Side-chain substitutions in a minibinder against a Caudoviricetes tail assembly chaperone

The target, a tail assembly chaperone from Caudoviricetes or possibly one domain of it, has the sequence: MAGRDEQETQVTQGRLDDYVEVWSNNVVDVRKLEKESRARRVSPEGEVTAEELAEHLEAGFGVTYRISTEDFTPLGGFRRKRKPLTDEQKAALGERLRGARS

The starting design is a 77-residue minibinder with the sequence: DDLTVVYFYGGYEFILEFEIRPDGRTANAFIYVKPDSERRFGAPVERVIVPSAEREALKAFARSRSRALRRAIKAAQ

The predicted pose of the binder on its target:
């Protein structure tokens, strides 16, 4: 299983796509997506038992879904549960990113 | 052509917007972190040109920046 710091959920949407692609190795997010009827799992494909999916995640692999753009928007999906970053914190993040480039 | 990649980490969203440049070979990348002090559309924390317009290269860039953002957030805690 990927460590907590390496667990992530990635959402990809091309401007011309009629779907949003979601990849995750975060066990919490995968459990939510498995319960969502509008999210179709495309990897691992087919009928997969809950045990098999858990073994897949334990091995460090992720799960991929597609969701119609009629049903999902990545930028409107979450409600804030953390305090907003201050302008100082944003500036510090930008500086660190510029220093980490290349 | 244009691509949006969003990463979710620790209650934050890392949003990477890619605009394909007119040369068709490079992309403008705009990197945002939410939530922030600005309500809806704040300034990006980084603006950079990526030397590719290919979807997989843009996704790889997004992953690299996501990892850098996670490290930066952890260092600030």
């Amino acid at each position: 299983m990927a460590g907590r710091d390496e667990q992530e959920t990635q959402v990809t949407q091309g401007r011309l796509d009629d779907y949003v692609e979601v990849w995750s190795n975060n066990v919490v997010d995968v459990r939510k997506l498995e319960k969502e009827s509008r999210a179709r799992r495309v990897s691992p494909e087919g009928e997969v038992t809950a045990e098999e999916l858990a073994e897949h995640l334990e091995a460090g692999f992720g799960v991929t879904y597609r969701i119609s753009t009629e049903d999902f928007t990545p930028l409107g999906g979450f409600r804030r549960k953390r305090k907003p970053l201050t302008d100082e914190q944003k500036a510090a993040l930008g500086e660190r990113l510029r220093g980490a480039r290349s | 052509d244009d691509l949006t990649v969003v990463y979710f980490y620790g209650g934050y969203e890392f949003i990477l917007e890619f605009e394909i440049r007119p040369d068709g070979r490079t992309a403008n990348a705009f990197i945002y972190v939410k939530p922030d002090s600005e309500r809806r559309f704040g300034a990006p924390v980084e603006r950079v040109i990526v030397p590719s317009a290919e979807r997989e290269a843009l996704k790889a860039f997004a992953r690299s920046r996501s990892r850098a953002l996670r490290r930066a957030i952890k260092a600030a805690q």

The site centres on a target strand running from Thr9 to Gly14, with which the binder's first strand pairs through backbone hydrogen bonds. Nearby, the target's acidic Asp5, Glu8, Asp17 and Glu21 meet basic side chains on the binder's helix. The starting design also touches target residues scattered from Leu75 to Ala100. All structures are computed, and every statement about binding is drawn from them rather than from experiment. Each step modifies the working design, meaning the best design so far, and is judged against it.

Step 1. K74Q gives a predicted loss. Lys74, near the end of the binder's helix, lies against target Asp5 and forms a salt bridge with it. Glutamine is polar but uncharged, so losing that pairing is a plausible cause, although the variant cannot be placed reliably on the target. Lysine is retained.

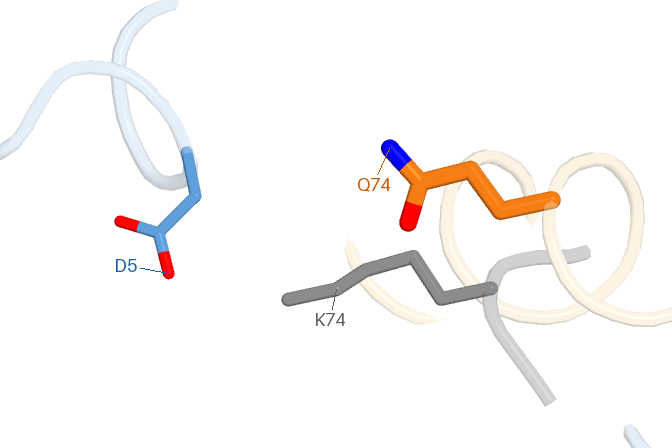
K74Q beside target Asp5, with the old side chain in gray, the new one in orange and the target in blue. In every panel, a dashed line is a polar contact in that particular model; the discussion ignores those that don't recur across predictions.

Step 2. With R63N+R65V, the modelled interface deteriorates. On the binder's helix, Arg63 forms a salt bridge with target Glu8, and Arg65 donates a hydrogen bond to the backbone of target Ala100. Asparagine lacks the charge for the former, and valine's side chain has no donor for the latter. The variant's binding mode is uncertain, and the pair is set aside with neither substitution singled out.

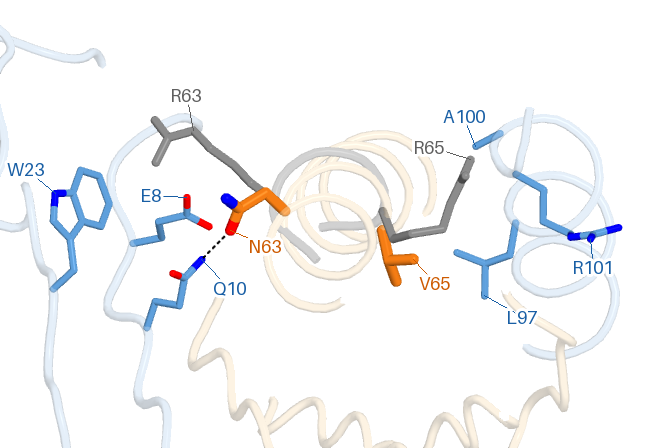
R63N+R65V, with target residues including Glu8, Trp23, Ala100 and Arg101.

Step 3. F8K is expected to reduce affinity. Phe8, in the binder's first strand, pairs its backbone with target Thr9 and rests its ring against Thr9 and Val11. No dependable arrangement emerges for the variant, but a flexible, charged lysine is probably a poor cover for this partly nonpolar surface. Phenylalanine stays.

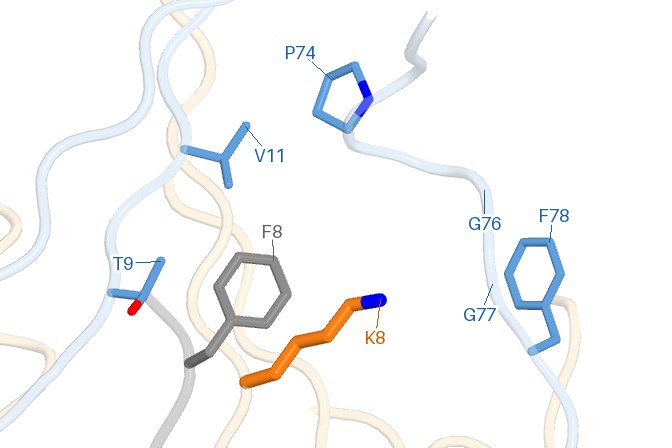
F8K, with target residues including Thr9, Val11, Pro74 and Phe78.

Step 4. The Y7G+E46D variant is expected to be a weaker binder and is not kept. Binder Tyr7, in the first strand, contacts target Glu8 and Gln10 and hydrogen-bonds to the latter, while Glu46, in the fourth strand, touches target Leu97. Glycine removes a side chain and tends to destabilize strands, and aspartate has less reach than glutamate. Either could matter, and the modelled complex is too uncertain to distinguish them.

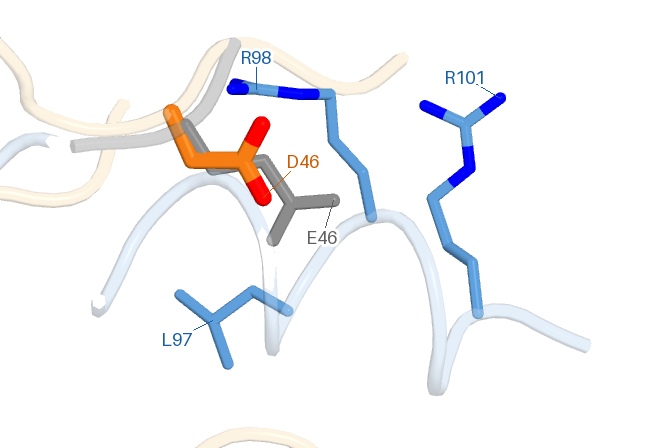
E46D laid onto the earlier design's pose, with target Leu97, Arg98 and Arg101.

Step 5. K59R results in a predicted loss. Lys59 on the binder's helix lies against target Thr12 and forms a salt bridge with Glu21. Arginine preserves the charge, yet the variant has no well-defined placement. This suggests that the site suits lysine's slim chain and compact amine better than a broad guanidinium group, and Lys59 remains.

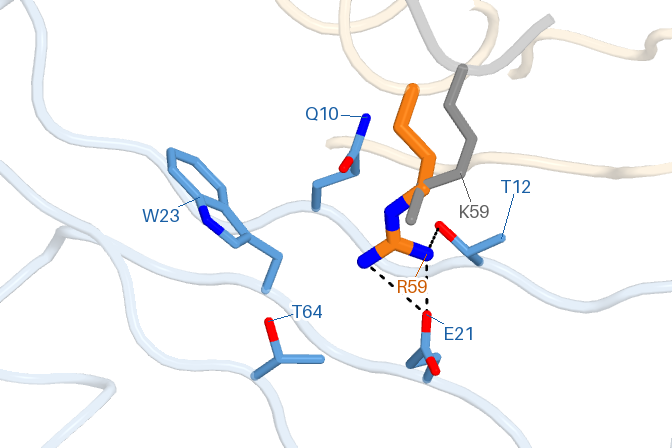
K59R, with target residues including Gln10, Thr12, Glu21 and Trp23.

Step 6. D1P+Y7V gives a large predicted gain and becomes the working design. Binder residue 1 only grazes the target, at Leu16 before and Arg15 after. In the first strand, Val7 keeps the tyrosine's contacts with target Glu8 and Gln10 but not its hydrogen bond. Binder Phe8 now reaches target Gly77, Tyr9 meets target Asp5, and Ser66 hydrogen-bonds to target Glu8, while binder Val5, Ala43 and Arg63 lose their respective links to Gln10, Lys90 and Glu8. A small, strand-favouring valine may let the paired strands settle differently, but its contribution cannot be separated from the proline's.

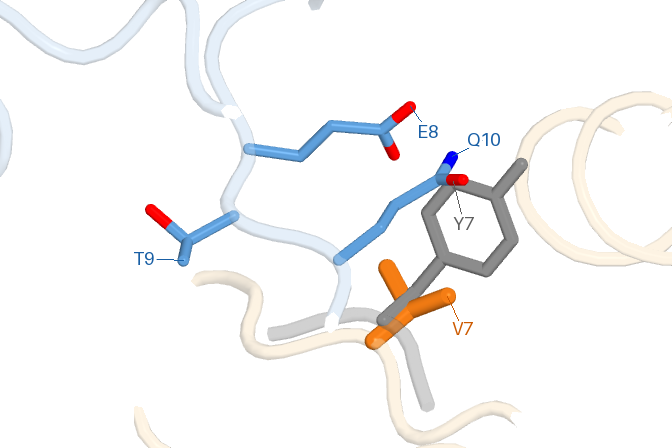
Y7V, with target Glu8, Thr9 and Gln10.

Step 7. V5F+S37R is expected to reduce affinity and is set aside. Binder Val5, in the first strand, now touches target Thr12, and phenylalanine extends this contact to Gln10. In a binder loop, Ser37 hydrogen-bonds to target Leu85 and Asp87, whereas arginine finds no lasting partner. Binder Val7 also loses target Gln10, and Pro35 its backbone bond to target Leu85, although new polar contacts form with target Asp5 and Glu6. Crowding in the strand and loosening of the loop are both possible causes.

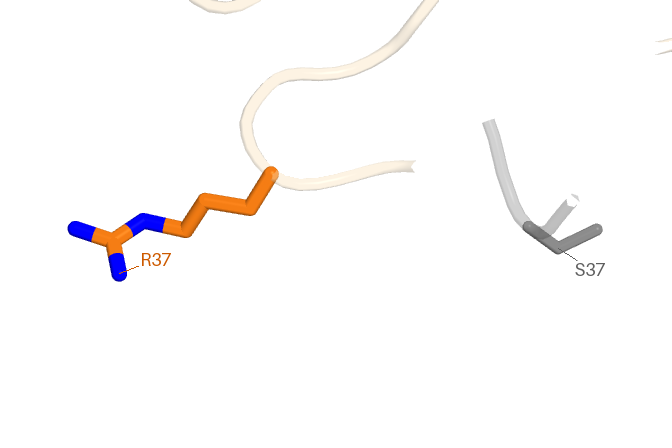
S37R, with the old binder laid onto the new pose and no target residue close enough to be drawn.

Step 8. With V5R, the modelled interface deteriorates sharply. The substitution replaces a compact binder side chain resting against target Thr12 with a long, charged one, and the complex can no longer be modelled with confidence. Bulk, charge or both probably disturb the paired strands, so valine is kept.

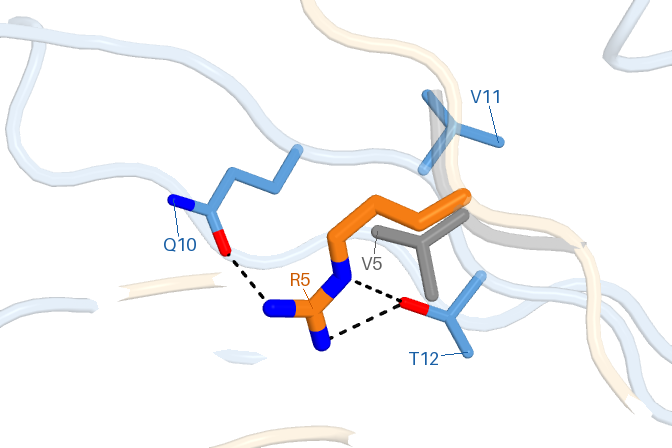
V5R, with target Gln10, Val11 and Thr12.

Step 9. The R55N variant is expected to be a weaker binder. Arg55 on the binder's helix forms a salt bridge with target Asp17, whereas the shorter, neutral asparagine makes no persistent contact. A new salt bridge between binder Arg70 and target Glu6 apparently does not compensate, and Arg55 is retained.

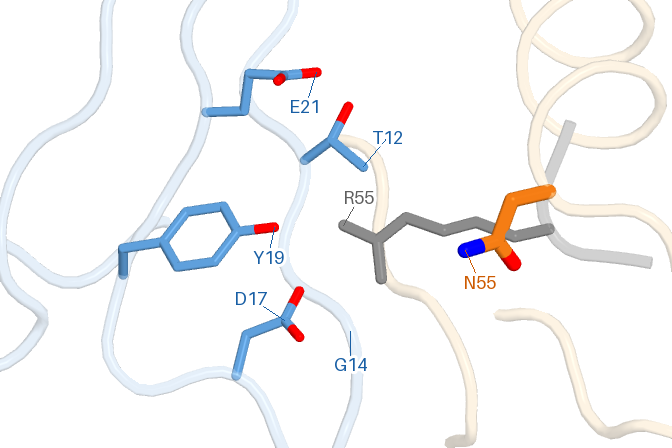
R55N, with target residues including Asp17, Tyr19 and Glu21.

Step 10. V5M+V6D brings a predicted loss and is not carried forward. In the binder's first strand, Met5 contacts target Gln10 in place of Thr12. Asp6 keeps the backbone pairing with target Val11 but gives up valine's contact with Pro74, and binder Phe8 parts from target Gly77. A carboxylate is likely to suit this nonpolar patch poorly, though methionine may share responsibility.

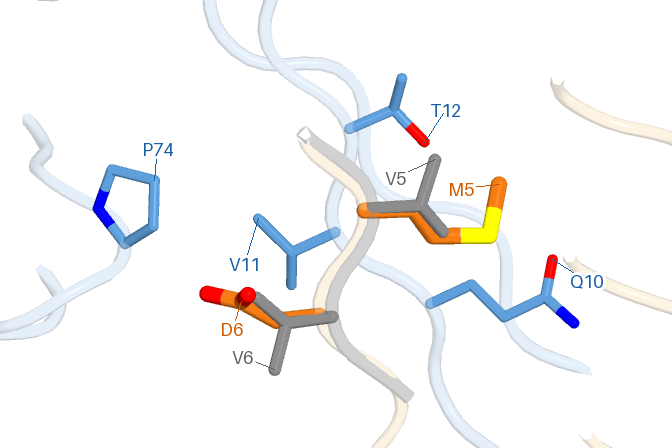
V5M+V6D, with the old binder laid onto the new pose beside target Gln10, Val11, Thr12 and Pro74.

Step 11. V5L+R65V is expected to reduce affinity greatly, leaving the working design unchanged. Before substitution, binder Val5 touches target Thr12, and Arg65 on the helix lies against target Arg101. The variant's contacts cannot be assigned reliably. Every larger residue tried at position 5 accompanies a predicted loss, which suggests limited room, but R65V also features in step 2 and may contribute.

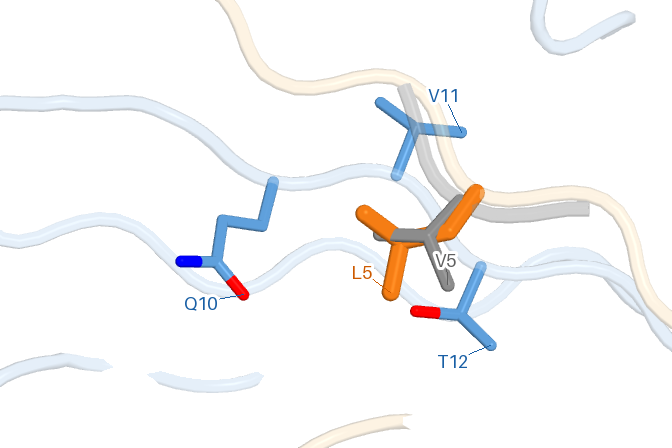
V5L laid onto the earlier design's pose, with target Gln10, Val11 and Thr12.

Step 12. Q77N leaves predicted binding essentially unchanged. The binder's terminal glutamine only brushes target Arg82, and the shorter asparagine has no stable partner. Exchanging one amide for another at so peripheral a position seems to matter little, and the working design keeps glutamine.

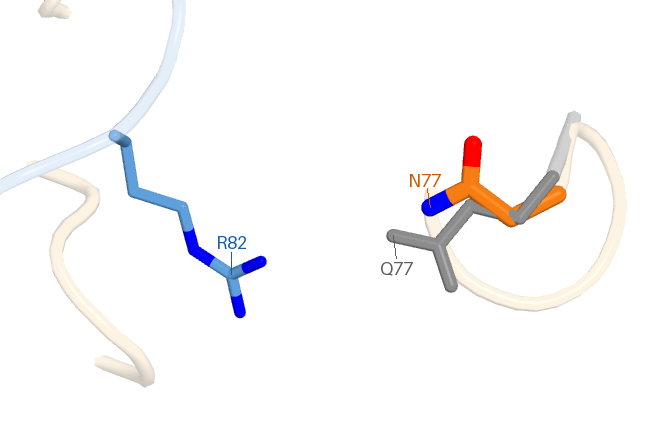
Q77N, with target Arg82.

Step 13. E13D is predicted to be about neutral and is not adopted. Glu13, in the binder's second strand, forms a salt bridge with target Arg79 that the shorter aspartate does not maintain. Binder Ser37 also loses its hydrogen bond to target Asp87. Compared with step 9, this suggests that modelled salt bridges differ considerably in worth.

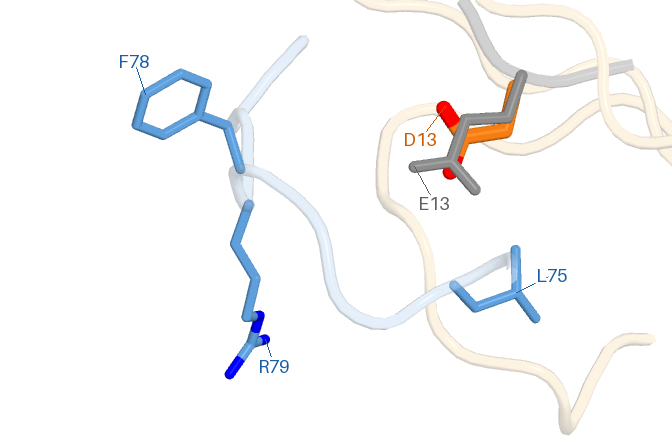
E13D, with target Leu75, Phe78 and Arg79.

Step 14. Under T4Y, the modelled interface deteriorates, and threonine stays. In the binder's first strand, tyrosine preserves the backbone bond to target Gln13, adds a further hydrogen bond to it and lies against Gln13 and Pro74. Elsewhere, binder Pro35 loses its backbone bond to target Leu85. The local contacts do not explain the result, although accommodating the ring may carry a cost elsewhere.

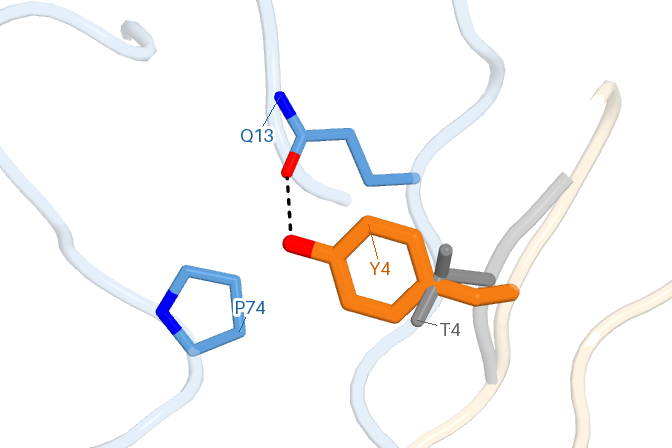
T4Y, with target Gln13 and Pro74.

Step 15. R70Y produces a large predicted gain and is carried forward. Arg70 on the binder's helix hydrogen-bonds to the backbone of target Asp5 and forms a salt bridge with Glu8, while tyrosine has no consistent contact. The binder shifts, however: its Tyr9 takes up a hydrogen bond to the Asp5 backbone and settles against Glu8, its Val5 moves from target Thr12 to Gln10, and its Val7 leaves target Glu8 and Gln10. The benefit may therefore come from the new seating, with the departing arginine freeing this part of the target for the first strand.

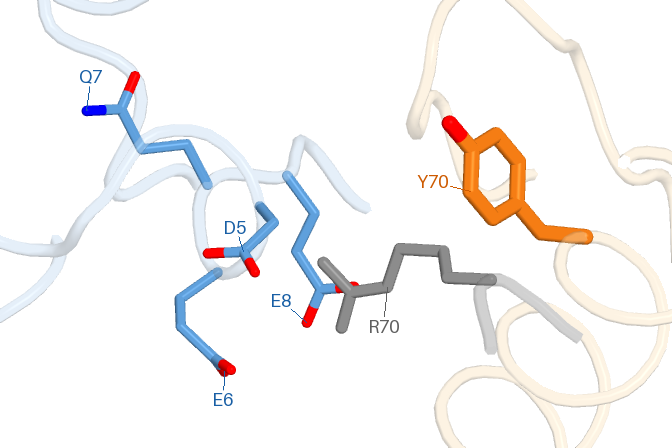
R70Y, with target Asp5, Glu6, Gln7 and Glu8.

Step 16. Y9R is expected to enhance affinity and joins the working design. At the end of the binder's first strand, Tyr9 lies against target Asp5 and Glu8. Arginine keeps its hydrogen bond to the Asp5 backbone and lies along Glu6 and Glu8, forming salt bridges with both. Binder Val7 regains target Gln10, and Tyr70 now touches and hydrogen-bonds to target Asp5. Charge complementarity is the likely reason, and this acidic stretch seems better served by arginine at position 9 than at position 70.

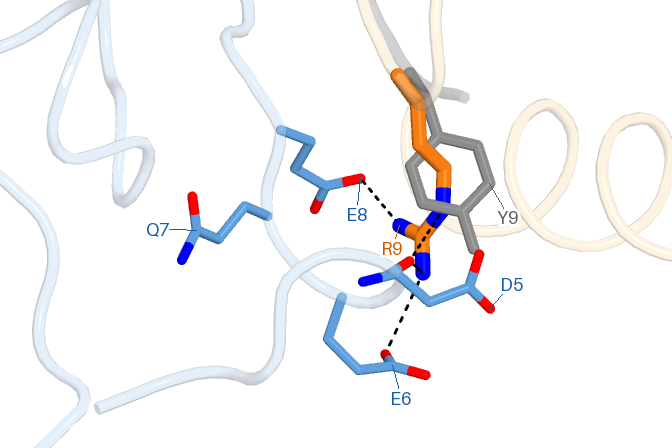
Y9R, with target Asp5, Glu6, Gln7 and Glu8.

Step 17. The V6N+Y70K variant is expected to be a much weaker binder and is discarded. Asn6 in the binder's first strand retains backbone pairing with target Val11 but loses Pro74, and binder Ile15 parts from target Leu75. On the helix, Lys70 keeps none of the tyrosine's interactions with target Asp5. The loss of nonpolar contact echoes step 10, but neither substitution is tested alone.

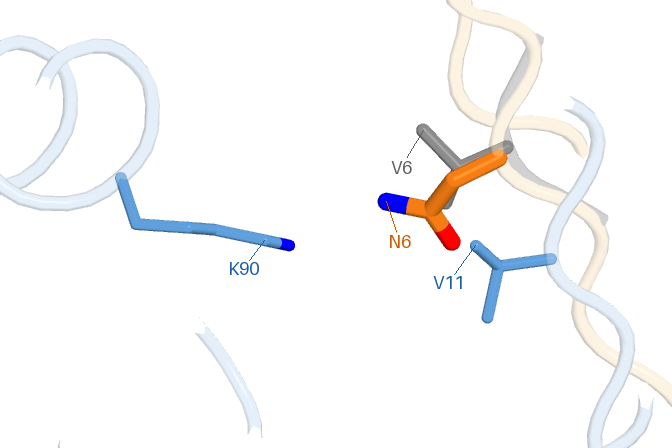
V6N, with the old binder laid onto the new pose beside target Val11 and Lys90.

The best design overall carries D1P+Y7V+Y9R+R70Y and has the sequence: PDLTVVVFRGGYEFILEFEIRPDGRTANAFIYVKPDSERRFGAPVERVIVPSAEREALKAFARSRSRALYRAIKAAQ

It shows a large predicted gain over the starting design, and its interface is modelled with confidence. Its contacts concentrate on target residues between Asp5 and Trp23, together with Pro74 and Leu75, and the initial contacts farther along the target chain are absent.

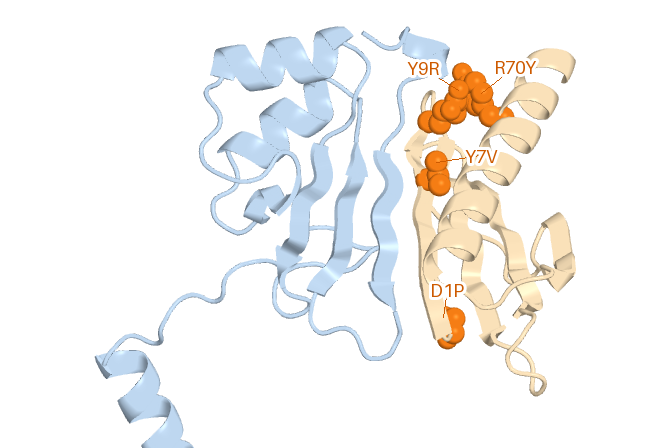
The whole final complex, with the target in pale blue, the binder in pale orange and the side chains that differ from the start as orange spheres.

The predictions favour a binder whose edge strand pairs, through positions 2, 4, 6 and 8, with the backbone of target Arg15, Gln13, Val11 and Thr9. Compact, β-branched side chains suit binder positions 4 to 7, although the evidence at 6 and 7 comes only from paired substitutions. Phenylalanine is preferred at position 8, over target Thr9 and Val11, and arginine at position 9, facing target Glu6 and Glu8. Binder Val6 and Ile15 supply nonpolar contact with target Pro74 and Leu75.

On the binder's helix, the models favour Arg55 opposite target Asp17, Lys59 opposite target Glu21, and tyrosine over arginine at position 70. Binder Arg63 and Arg67 also pair with target Glu8, though neither is tested alone, and Lys74 is preferred to glutamine in the starting design. The predictions argue against bulk at positions 4 and 5, against charged or polar replacements at 5, 8 and probably 6, and against assuming that a conserved charge or an added contact suits the target without regard to how the whole binder sits.